Substitutions in an antibody Fv modelled against an XRE-family transcriptional regulator

The starting design was an antibody Fv, a pair of heavy and light variable domains, placed against a transcriptional regulator with an XRE-family helix-turn-helix domain from Rhodocyclus. All structures and binding outcomes described here came from computational prediction, and none was measured in an experiment.

Target sequence: MSSVHDRFPRLVRQLRKARGWSQEQLAEQADLNRSYVGEIERGTAAPSLQTAEKLAQALDLQLSALLAQCERSAQGAAAAHARRGVFDGYSLLSRAESKE

Starting design: VH: EVQLVESGGGLVQPGGSLRLSCAASGFTSNFYGFHWVRQAPGKGLEWVAAIMTITGRTYYADSVKGRFTISADTSKNTAYLQMNSLRAEDTAVYYCSRSAFGVPFPVWGQGTLVTVSS VL: DIQMTQSPSSLSASVGDRVTITCRASQDISDFLAWYQQKPGKAPKLLIYSASSLQSGVPSRFSGSRSGTDFTLTISSLQPEDFATYYCQQNLAYPATFGQGTKVEIK

Structure prediction before any mutation:
């Protein structure tokens, strides 16, 4: 099951790409080092809360909203796996109960 | 109570200008985007413009770039849409909305009608 | 720009029917999709955000789902008050484009 920790790097990258930004442009907007942004997106460096907030603000977001999206995506992935297991060899963990 | 009130609509000739206002009240601090969405008579919804009040960044639909300018006065919780070089196809009800990340447009104003006709 | 192709453009159904409306994104938008209901003369009302999250105050007969770039709004048992036009909208990228709408009429 994917964690919020695993989802944050991917979501940051996705939001950056949706804006047409390079990693350098995101780093400039967030007042961060370019190579550090790259490491965060690859998951090889874990950002502090302060760094995560800088990234969120650069993307026009509150950090709490960005983290909430990471949590929903992780729960949705688990739910999808559960449903697959129940109906035709699909994951059972995707059942509506996993959203409780 | 969360409210959005649009104003400034009216009848204008092609090539003319109008300025719309959107006064917001009752929103929590996690709502920081203002958006304009329009709907021509009998047609679907078209997103027009946004301003993100945290960064001041603005975004526009291609159909209005260079003619419309969105702005905000955060001390008054009010957004504005300056519409210049108006065309007949700009005729629509203009809605204002506010956004938070992942929860777009949970509240909409009542709309203000803009009619561009000679 | 990300295009949202919504289908059908209209449908007729009876009270109690299960209604399904689909929306396809022209590229990956993750879960950044919302569904709105609009009745004549009224502003749109948010139903679903983040593809499947039900907005506060929306009846549980409404649900949303995602499969890749295909998104579905389902009304499990259509009620008389569900006569409306339904729109999807992506909110990953600007411009935050809407689908063309689906008008739901009751037979």
């Amino acid at each position: 099951m994917s964690s919020v920790h695993d989802r944050f790097p991917r979501l940051v990258r996705q939001l950056r790409k949706a804006r047409g930004w390079s990693q350098e442009q995101l780093a400039e907007q967030a007042d961060l080092n370019r190579s550090y942004v790259g490491e965060i997106e690859r998951g090889t460096a874990a950002p502090s809360l302060q760094t995560a907030e800088k990234l969120a603000q650069a993307l026009d977001l509150q950090l709490s909203a960005l983290l909430a999206q990471c949590e929903r995506s992780a729960q949705g992935a688990a739910a999808a796996h559960a449903r697959r297991g129940v109906f035709d060899g699909y994951s059972l963990l995707s059942r509506a109960e996993s959203k409780e | 109570e969360v409210q959005l009130v649009e104003s400034g609509g009216g009848l204008v000739q092609p090539g003319g200008s109008l300025r719309l206002s959107c006064a917001a009240s009752g929103f929590t601090s996690n709502f920081y985007g203002f958006h304009w969405v329009r709907q021509a008579p009998g047609k679907g919804l078209e997103w027009v413009a946004a301003i993100m009040t945290i960064t001041g960044r603005t975004y526009y639909a291609d159909s209005v770039k260079g003619r419309f300018t969105i702005s905000a006065d955060t001390s008054k919780n009010t957004a504005y849409l300056q519409m210049n070089s108006l065309r007949a196809e700009d005729t629509a009800v203009y809605y204002c909305s506010r956004s938070a990340f992942g929860v777009p447009f949970p509240v909409w104003g009542q709309g203000t009608l803009v009619t561009v006709s000679s | 720009d990300i295009q949202m192709t919504q289908s059908p453009s209209s449908l007729s159904a009876s009270v109690g029917d299960r209604v399904t409306i689909t929306c396809r994104a022209s590229q990956d938008i993750s879960d950044f999709l919302a569904w709105y209901q609009q009745k004549p003369g009224k502003a749109p009302k948010l139903l679903i955000y983040s593809a499947s999250s039900l907005q506060s105050g929306v009846p549980s007969r409404f649900s949303g789902s995602r499969s890749g770039t295909d998104f579905t709004l389902t009304i499990s048992s259509l009620q008389p008050e569900d006569f409306a036009t339904y729109y999807c909208q992506q909110n990953l990228a600007y411009p935050a484009t809407f689908g063309q709408g689906t008008k739901v009429e009751i037979k």

Numbering runs sequentially along each chain rather than following an antibody scheme. Binder residues are marked heavy or light, and unmarked residues belong to the target.

In the starting model, the heavy chain gathered around Asp60, in a loop of the target. From CDR-H2, heavy Thr55 and heavy Tyr59 hydrogen-bonded to this aspartate, and heavy Met52 lay against it. Heavy Arg57 formed a salt bridge with it, rested on Trp21, and hydrogen-bonded to Gln29 and the backbone of Ala58. Heavy Tyr32, in CDR-H1, covered the stretch from Asp60 to Gln62 and bonded to the Asp60 backbone.

Next to this, heavy Phe101 of CDR-H3 sat on a largely nonpolar surface made by Leu15, Leu61, Ala65, Leu66 and Gln69. The light chain met the target's helices: light Phe32 against Leu11, Leu15 and Gln69, light Leu92 against Gln14 and Ala18, and light Ala93 against Ala18. Light Ser50 hydrogen-bonded to Gln69 and Arg72. This design was the first template, meaning the best design so far, on which each trial was built and against which it was judged.

1. Light L92S made predicted affinity fall sharply. In the template, light Leu92 of CDR-L3 lay across Gln14 and Ala18, whereas the serine variant could not be placed on the target with any confidence. Serine is short and polar, and probably could not cover the helix surface around the Ala18 methyl group as leucine had. The template was kept.

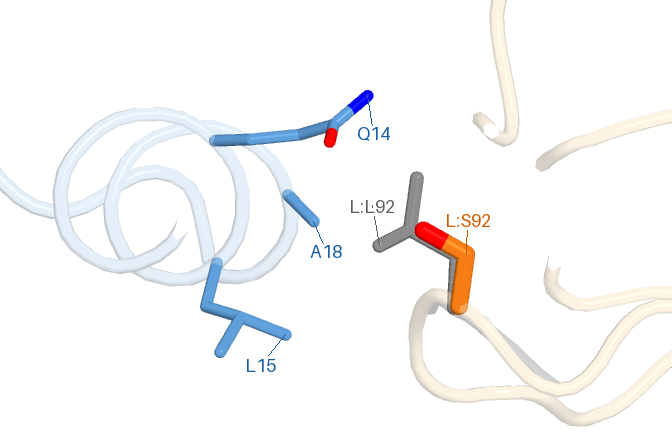
Light L92S beside target Gln14, Leu15 and Ala18, with the variant laid onto the template's pose; in the close-ups the old side chain is gray, the new one orange and the target's residues blue. These views use one predicted model apiece and draw its polar contacts as dashes; the discussion ignores those that don't recur across predictions.

2. Heavy N30H was predicted to be harmless but brought no gain. The asparagine, in CDR-H1, had only grazed Gln62, and the histidine made no lasting contact. As the pose shifted, heavy Phe31 reached Gln62 and heavy Phe101 reached Arg19. Meanwhile heavy Tyr32 stopped packing against Asp60 and Leu61, and heavy Phe101 left Ala65. These exchanges apparently evened out, and the substitution was not carried forward.

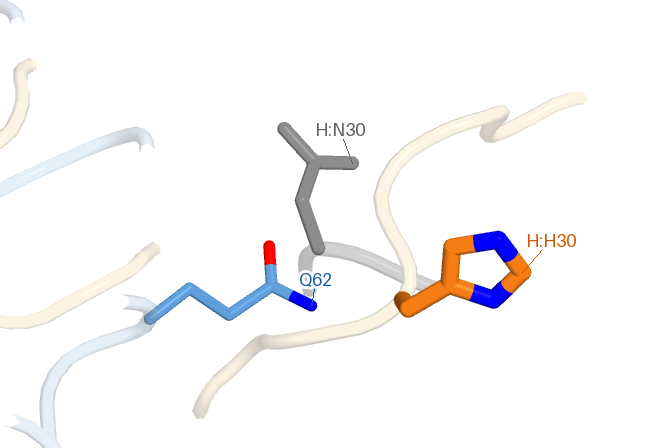
Heavy N30H with target Gln62.

3. With heavy T55S, the design was predicted to bind more tightly. Threonine had both hydrogen-bonded to Asp60 and pressed against it. Serine, which has the hydroxyl without the methyl group, kept only the bond. The pose moved, costing heavy Tyr32 its packing with Asp60 and heavy Phe101 its contacts with Leu15 and Leu66. These losses do not explain the gain, although the result suggests that the hydroxyl was the useful part of this side chain. The variant became the template.

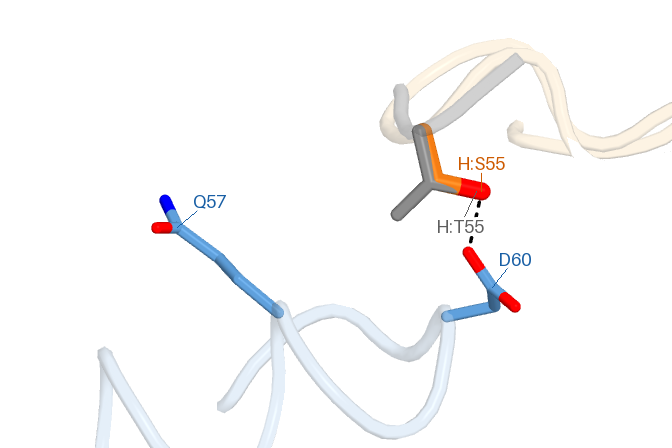
Heavy T55S with target Gln57 and Asp60.

4. Heavy Y32L + light I29L + light S30Q was expected to reduce affinity greatly. Heavy Tyr32 had rested on Leu61, while the two CDR-L1 residues had only skimmed Gln14. No reliable complex emerged for the variant. It removed an aromatic ring on one side of the interface and reshaped a loop on the other, so the harm could not be assigned to any one substitution. The template stood.

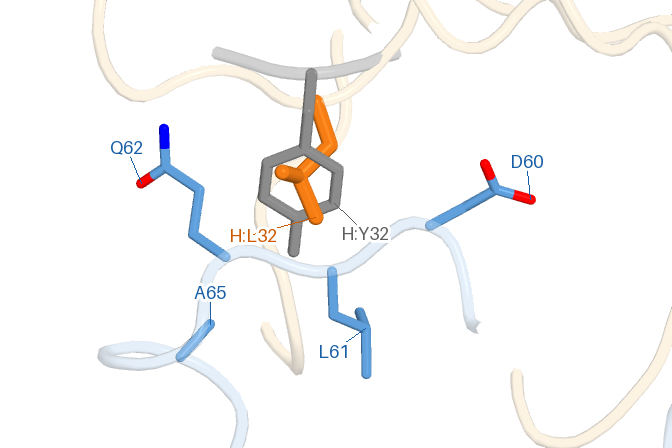
Heavy Y32L near target Asp60, Leu61, Gln62 and Ala65, with the variant laid onto the template's pose.

5. For heavy F101L + light F32N + light Y94E, predicted affinity fell steeply, and the binding position was again uncertain. In this template heavy Phe101 only brushed Gln62, Ser64 and Ala65, and light Tyr94 had no consistent contact. Light Phe32, however, lay against Leu11, Leu15 and Gln69. Putting a small polar amide against those leucines is a plausible cause, but it was not tested separately. All three substitutions were dropped.

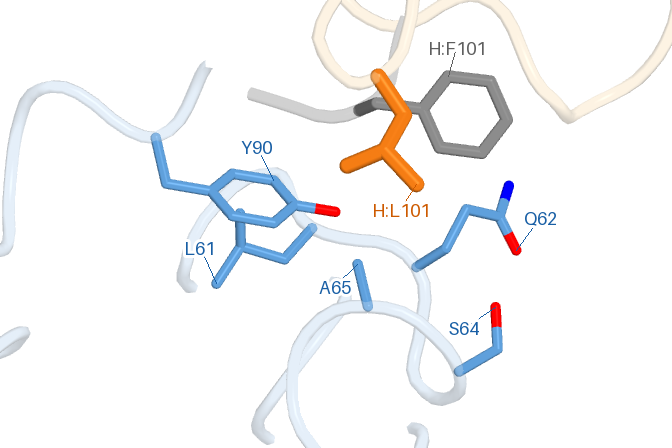
Heavy F101L with target Leu61, Gln62, Ser64, Ala65 and Tyr90.

6. Heavy Y32D left predicted affinity about where it was. The tyrosine's contact with Leu61 gave way, in a shifted pose, to a faint contact between the aspartate and Asp60. Since exchanging a large ring for a small acid made so little difference, the ring was probably contributing little here. The template kept its tyrosine.

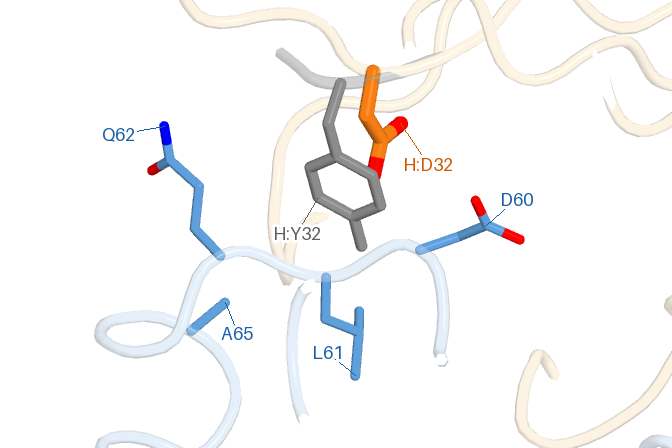
Heavy Y32D with target Asp60, Leu61, Gln62 and Ala65.

7. Light S30E was predicted to be very harmful. The serine had sat at the margin of the interface, just reaching Gln14, yet the glutamate variant found no dependable pose. So slight a contact does not account for the loss. There may have been too little room for a longer side chain, which would also fit the glutamine in trial 4, though that came with other changes. The serine stayed.

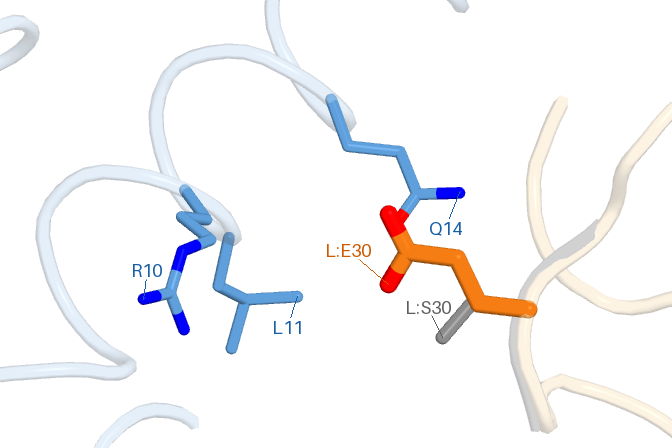
Light S30E near target Arg10, Leu11 and Gln14, with the variant laid onto the template's pose.

8. The heavy R57Y variant was predicted to bind far more weakly. The arginine had lain against Trp21 and Asp60, paired its charge with Asp60, and hydrogen-bonded to Gln29 and the Ala58 backbone. With tyrosine, the model gave no trustworthy arrangement. A rigid, neutral ring could not supply the salt bridge and was unlikely to reproduce the hydrogen bonds of a guanidinium group. The template was unchanged.

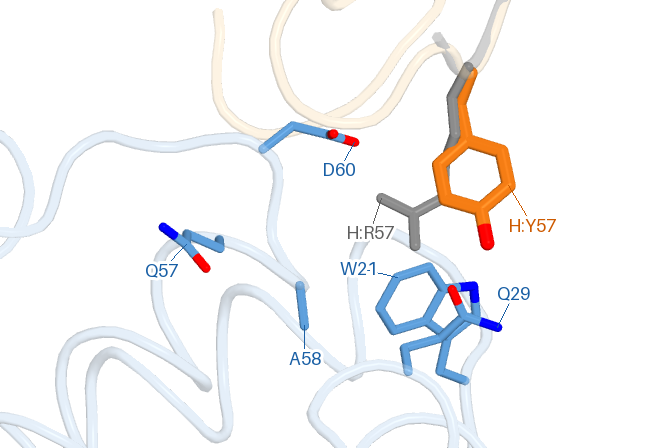
Heavy R57Y among target Trp21, Gln29, Gln57, Ala58 and Asp60, with the variant laid onto the template's pose.

9. Heavy P104G was expected to enhance affinity. Neither proline nor glycine at this CDR-H3 position held a contact with the target. The pose shifted, however, and heavy Phe101 came to rest on Leu15, Leu66 and Gln69, while light Phe32 lost Leu15 and light Ser50 lost its bond to Gln69. Proline restricts the backbone and glycine frees it, so the loop may have become better able to seat its phenylalanine. This variant became the template.

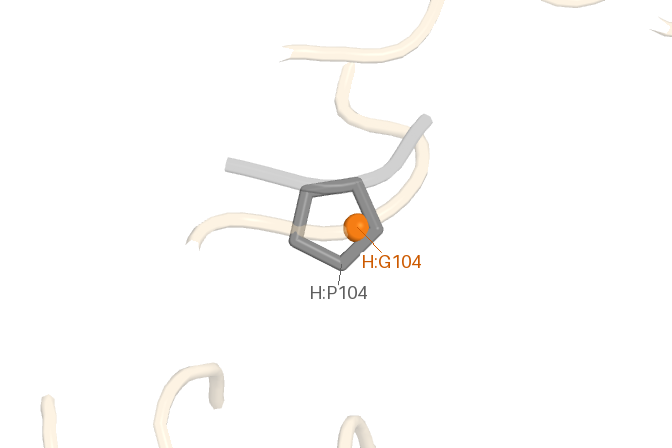
Heavy P104G, with the previous binder laid onto the new pose and no target residue close enough to be drawn.

10. Predicted affinity fell with heavy R57S. The serine made only marginal contact with Asp60, giving up the salt bridge, the packing against Trp21 and the bonds to Gln29 and Ala58. Both a small polar residue and a large aromatic one had now done worse than arginine, which suggests that the site depended on its combination of reach, positive charge and hydrogen-bond donors. Arginine was retained.

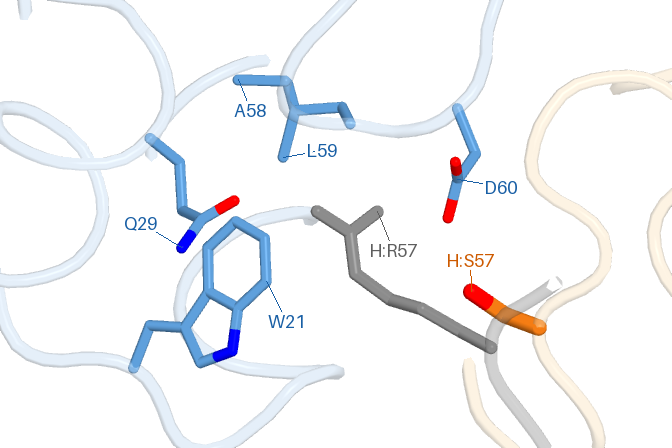
Heavy R57S with target Trp21, Gln29, Ala58, Leu59 and Asp60.

11. Heavy N30S + heavy M52G + heavy S55T made predicted affinity rise. Heavy position 30 stayed clear of the target, and the glycine at heavy 52 scarcely reached Asp60, where methionine had packed. The restored heavy Thr55 kept the serine's side-chain and backbone hydrogen bonds to Asp60 and added packing against it. In the altered pose, heavy Ile54 gained contact with Gln57 and a bond from its backbone to Asp60, and heavy Phe101 extended to Leu11. Removing the methionine may have let CDR-H2 close around the aspartate, but no substitution can be credited individually. All three passed into the new template.

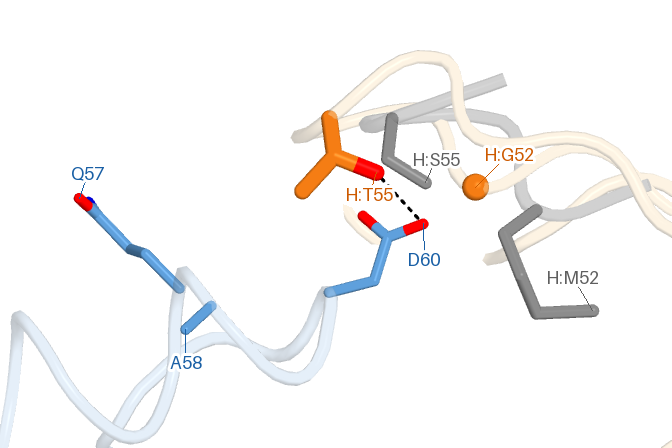
Heavy S55T and heavy M52G with target Gln57, Ala58 and Asp60.

12. Heavy S29N + light Y49R + light L92F was predicted to weaken binding markedly. The asparagine at heavy 29 grazed Gln62 just as serine had, and the arginine at light framework position 49 lost the tyrosine's faint contact with Arg72. Light Phe92 kept Gln14 and Ala18 and added Leu15. The pose changed, bringing light Phe32 onto Leu15 and letting light Ser53 hydrogen-bond to Arg72, but heavy Phe101 came away from Leu11, Ala65 and Leu66. The light chain's gains may therefore have come at the expense of a more valuable contact, although the responsible substitution was not isolated. None was adopted.

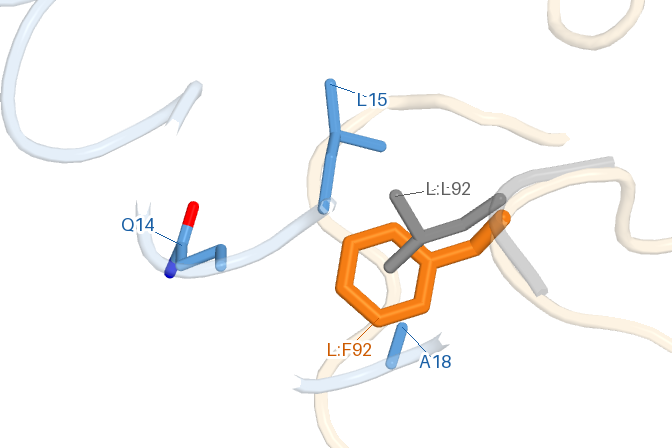
Light L92F with target Gln14, Leu15 and Ala18, the previous binder laid onto the new pose.

13. Heavy I54N brought a large fall in predicted affinity. The isoleucine, in CDR-H2, had spanned Gln57, Asp60 and Leu61. Asparagine preserved the backbone bond and the packing with Asp60 but lost Gln57 and Leu61, and as the pose moved, heavy Arg57 lost its bond to the Ala58 backbone. The branched hydrocarbon probably provided nonpolar cover that an amide of similar size could not. The template remained as it was.

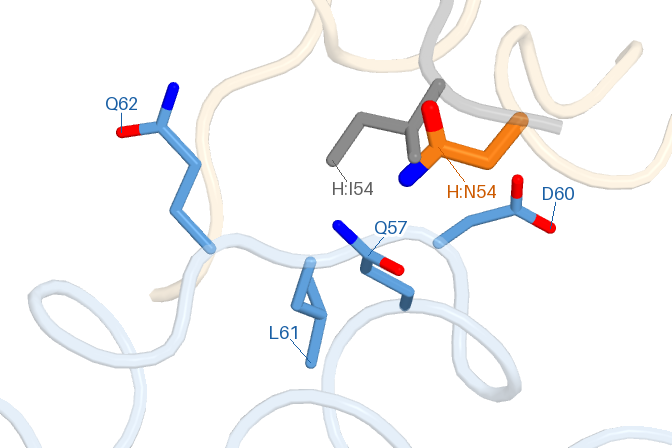
Heavy I54N with target Gln57, Asp60, Leu61 and Gln62.

14. Heavy F101Y was expected to reduce affinity substantially. The phenylalanine had nestled among Leu11, Leu15, Leu61, Ala65, Leu66 and Gln69, with its backbone hydrogen-bonded to Arg72. Tyrosine, in a shifted pose, held only Leu61 and Leu66. Its hydroxyl adds length and needs a polar partner, and this leucine-rich surface probably accommodated neither demand. Phenylalanine was kept.

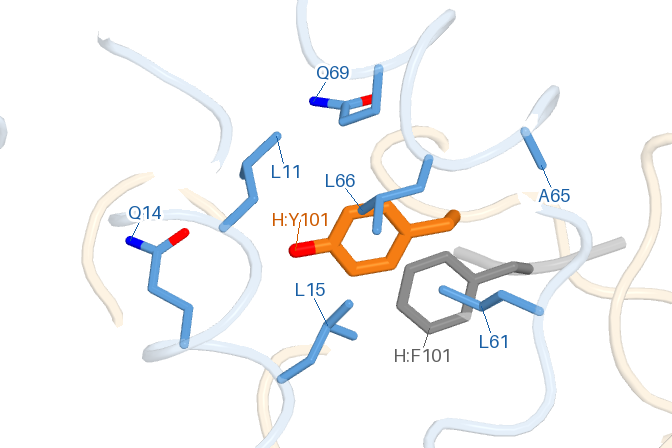
Heavy F101Y with target Leu11, Gln14, Leu15, Leu61, Ala65, Leu66 and Gln69.

15. Heavy Y32D, tried again on the current template, was predicted to be helpful. By now the tyrosine had no stable contact with the target. The aspartate lay against Leu61, and the backbone of heavy Ser29 gained a hydrogen bond to Gln62. An acid is no natural partner for leucine, so the benefit more likely came from a shorter side chain letting CDR-H1 settle against the target. The neutral result in trial 6 suggests that this depended on the substitutions adopted in between. The variant became the template.

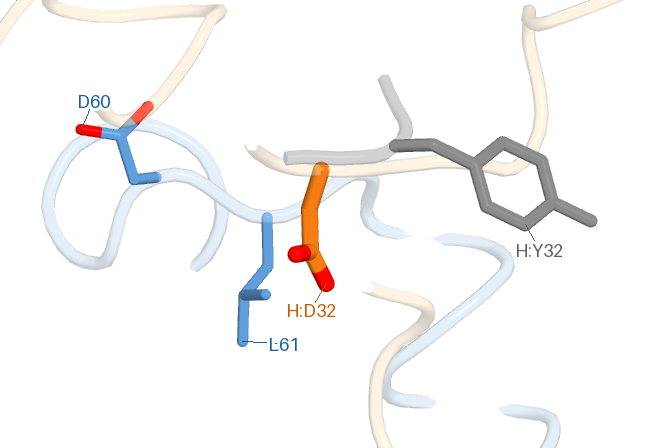
Heavy Y32D with target Asp60 and Leu61.

16. When heavy F101Y was repeated on this template, the design was predicted to bind much more weakly. The tyrosine retained Leu15 and Leu61 but lost Leu11, Ala65, Leu66 and Gln69. Light Ser50 gained a bond to Gln69, while heavy Asp32 left Leu61 and heavy Thr53 lost its backbone bond to Asp60. The same result on two templates strengthened the inference that the hydroxyl kept the ring from seating fully. The substitution was discarded.

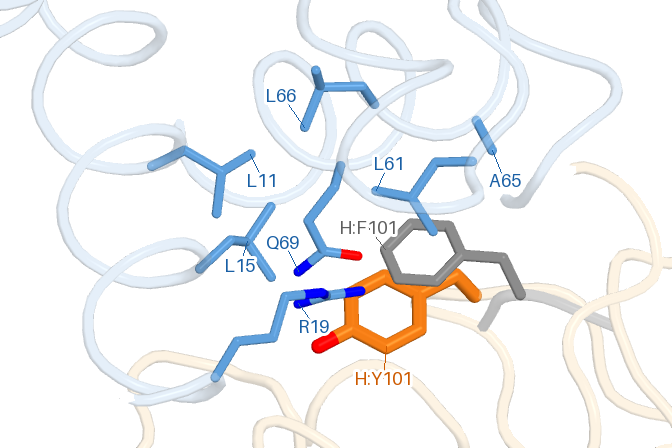
Heavy F101Y with target Leu11, Leu15, Arg19, Leu61, Ala65, Leu66 and Gln69.

The best design overall was the template from trial 15. It differed from the start by heavy N30S + heavy Y32D + heavy M52G + heavy P104G, with heavy position 55 back at threonine and the light chain untouched. It was predicted to bind far more tightly than the starting design, although confidence in its modelled interface was only moderate.

Final design: VH: EVQLVESGGGLVQPGGSLRLSCAASGFTSSFDGFHWVRQAPGKGLEWVAAIGTITGRTYYADSVKGRFTISADTSKNTAYLQMNSLRAEDTAVYYCSRSAFGVGFPVWGQGTLVTVSS VL: DIQMTQSPSSLSASVGDRVTITCRASQDISDFLAWYQQKPGKAPKLLIYSASSLQSGVPSRFSGSRSGTDFTLTISSLQPEDFATYYCQQNLAYPATFGQGTKVEIK

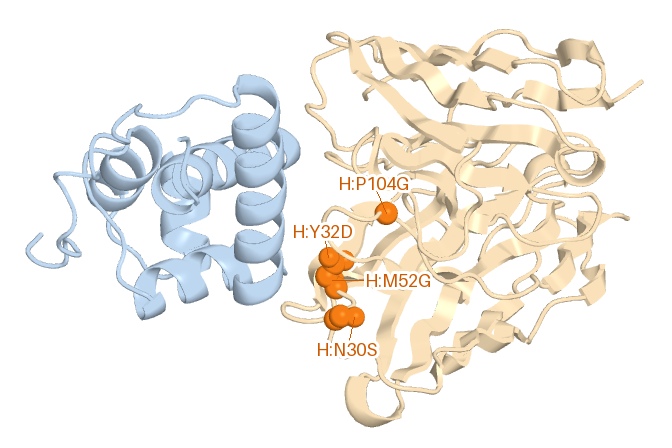
The whole final complex, with the target pale blue, the binder pale orange and the side chains that differ from the start shown as orange spheres.

The predictions favored a binder that held this target at two neighboring places. One was the Asp60 loop, which took backbone hydrogen bonds from heavy Thr53, heavy Ile54 and heavy Thr55. It was best served by a nonpolar side chain at heavy 54 reaching Gln57 and Leu61, and a small hydroxyl-bearing one at heavy 55, where both serine and threonine featured in improvements. At heavy 57, arginine was preferred for tying Asp60 to Trp21, Gln29 and Ala58, even though it ended up near the like charge of Arg19.

The other was the leucine-rich surface of Leu11, Leu15, Leu61 and Leu66, where the models favored phenylalanine at heavy 101. Light Phe32 flanked it on Leu11 and Gln69, and leucine at light 92 covered Gln14 and Ala18. Around these anchors, the predictions leaned toward small or flexible residues: glycine at heavy 104, aspartate at heavy 32 in the later setting, and possibly glycine at heavy 52, which was never tested alone. They argued against adding polarity at heavy 54, heavy 101 or light 92, giving up the arginine at heavy 57, or putting glutamate at light 30.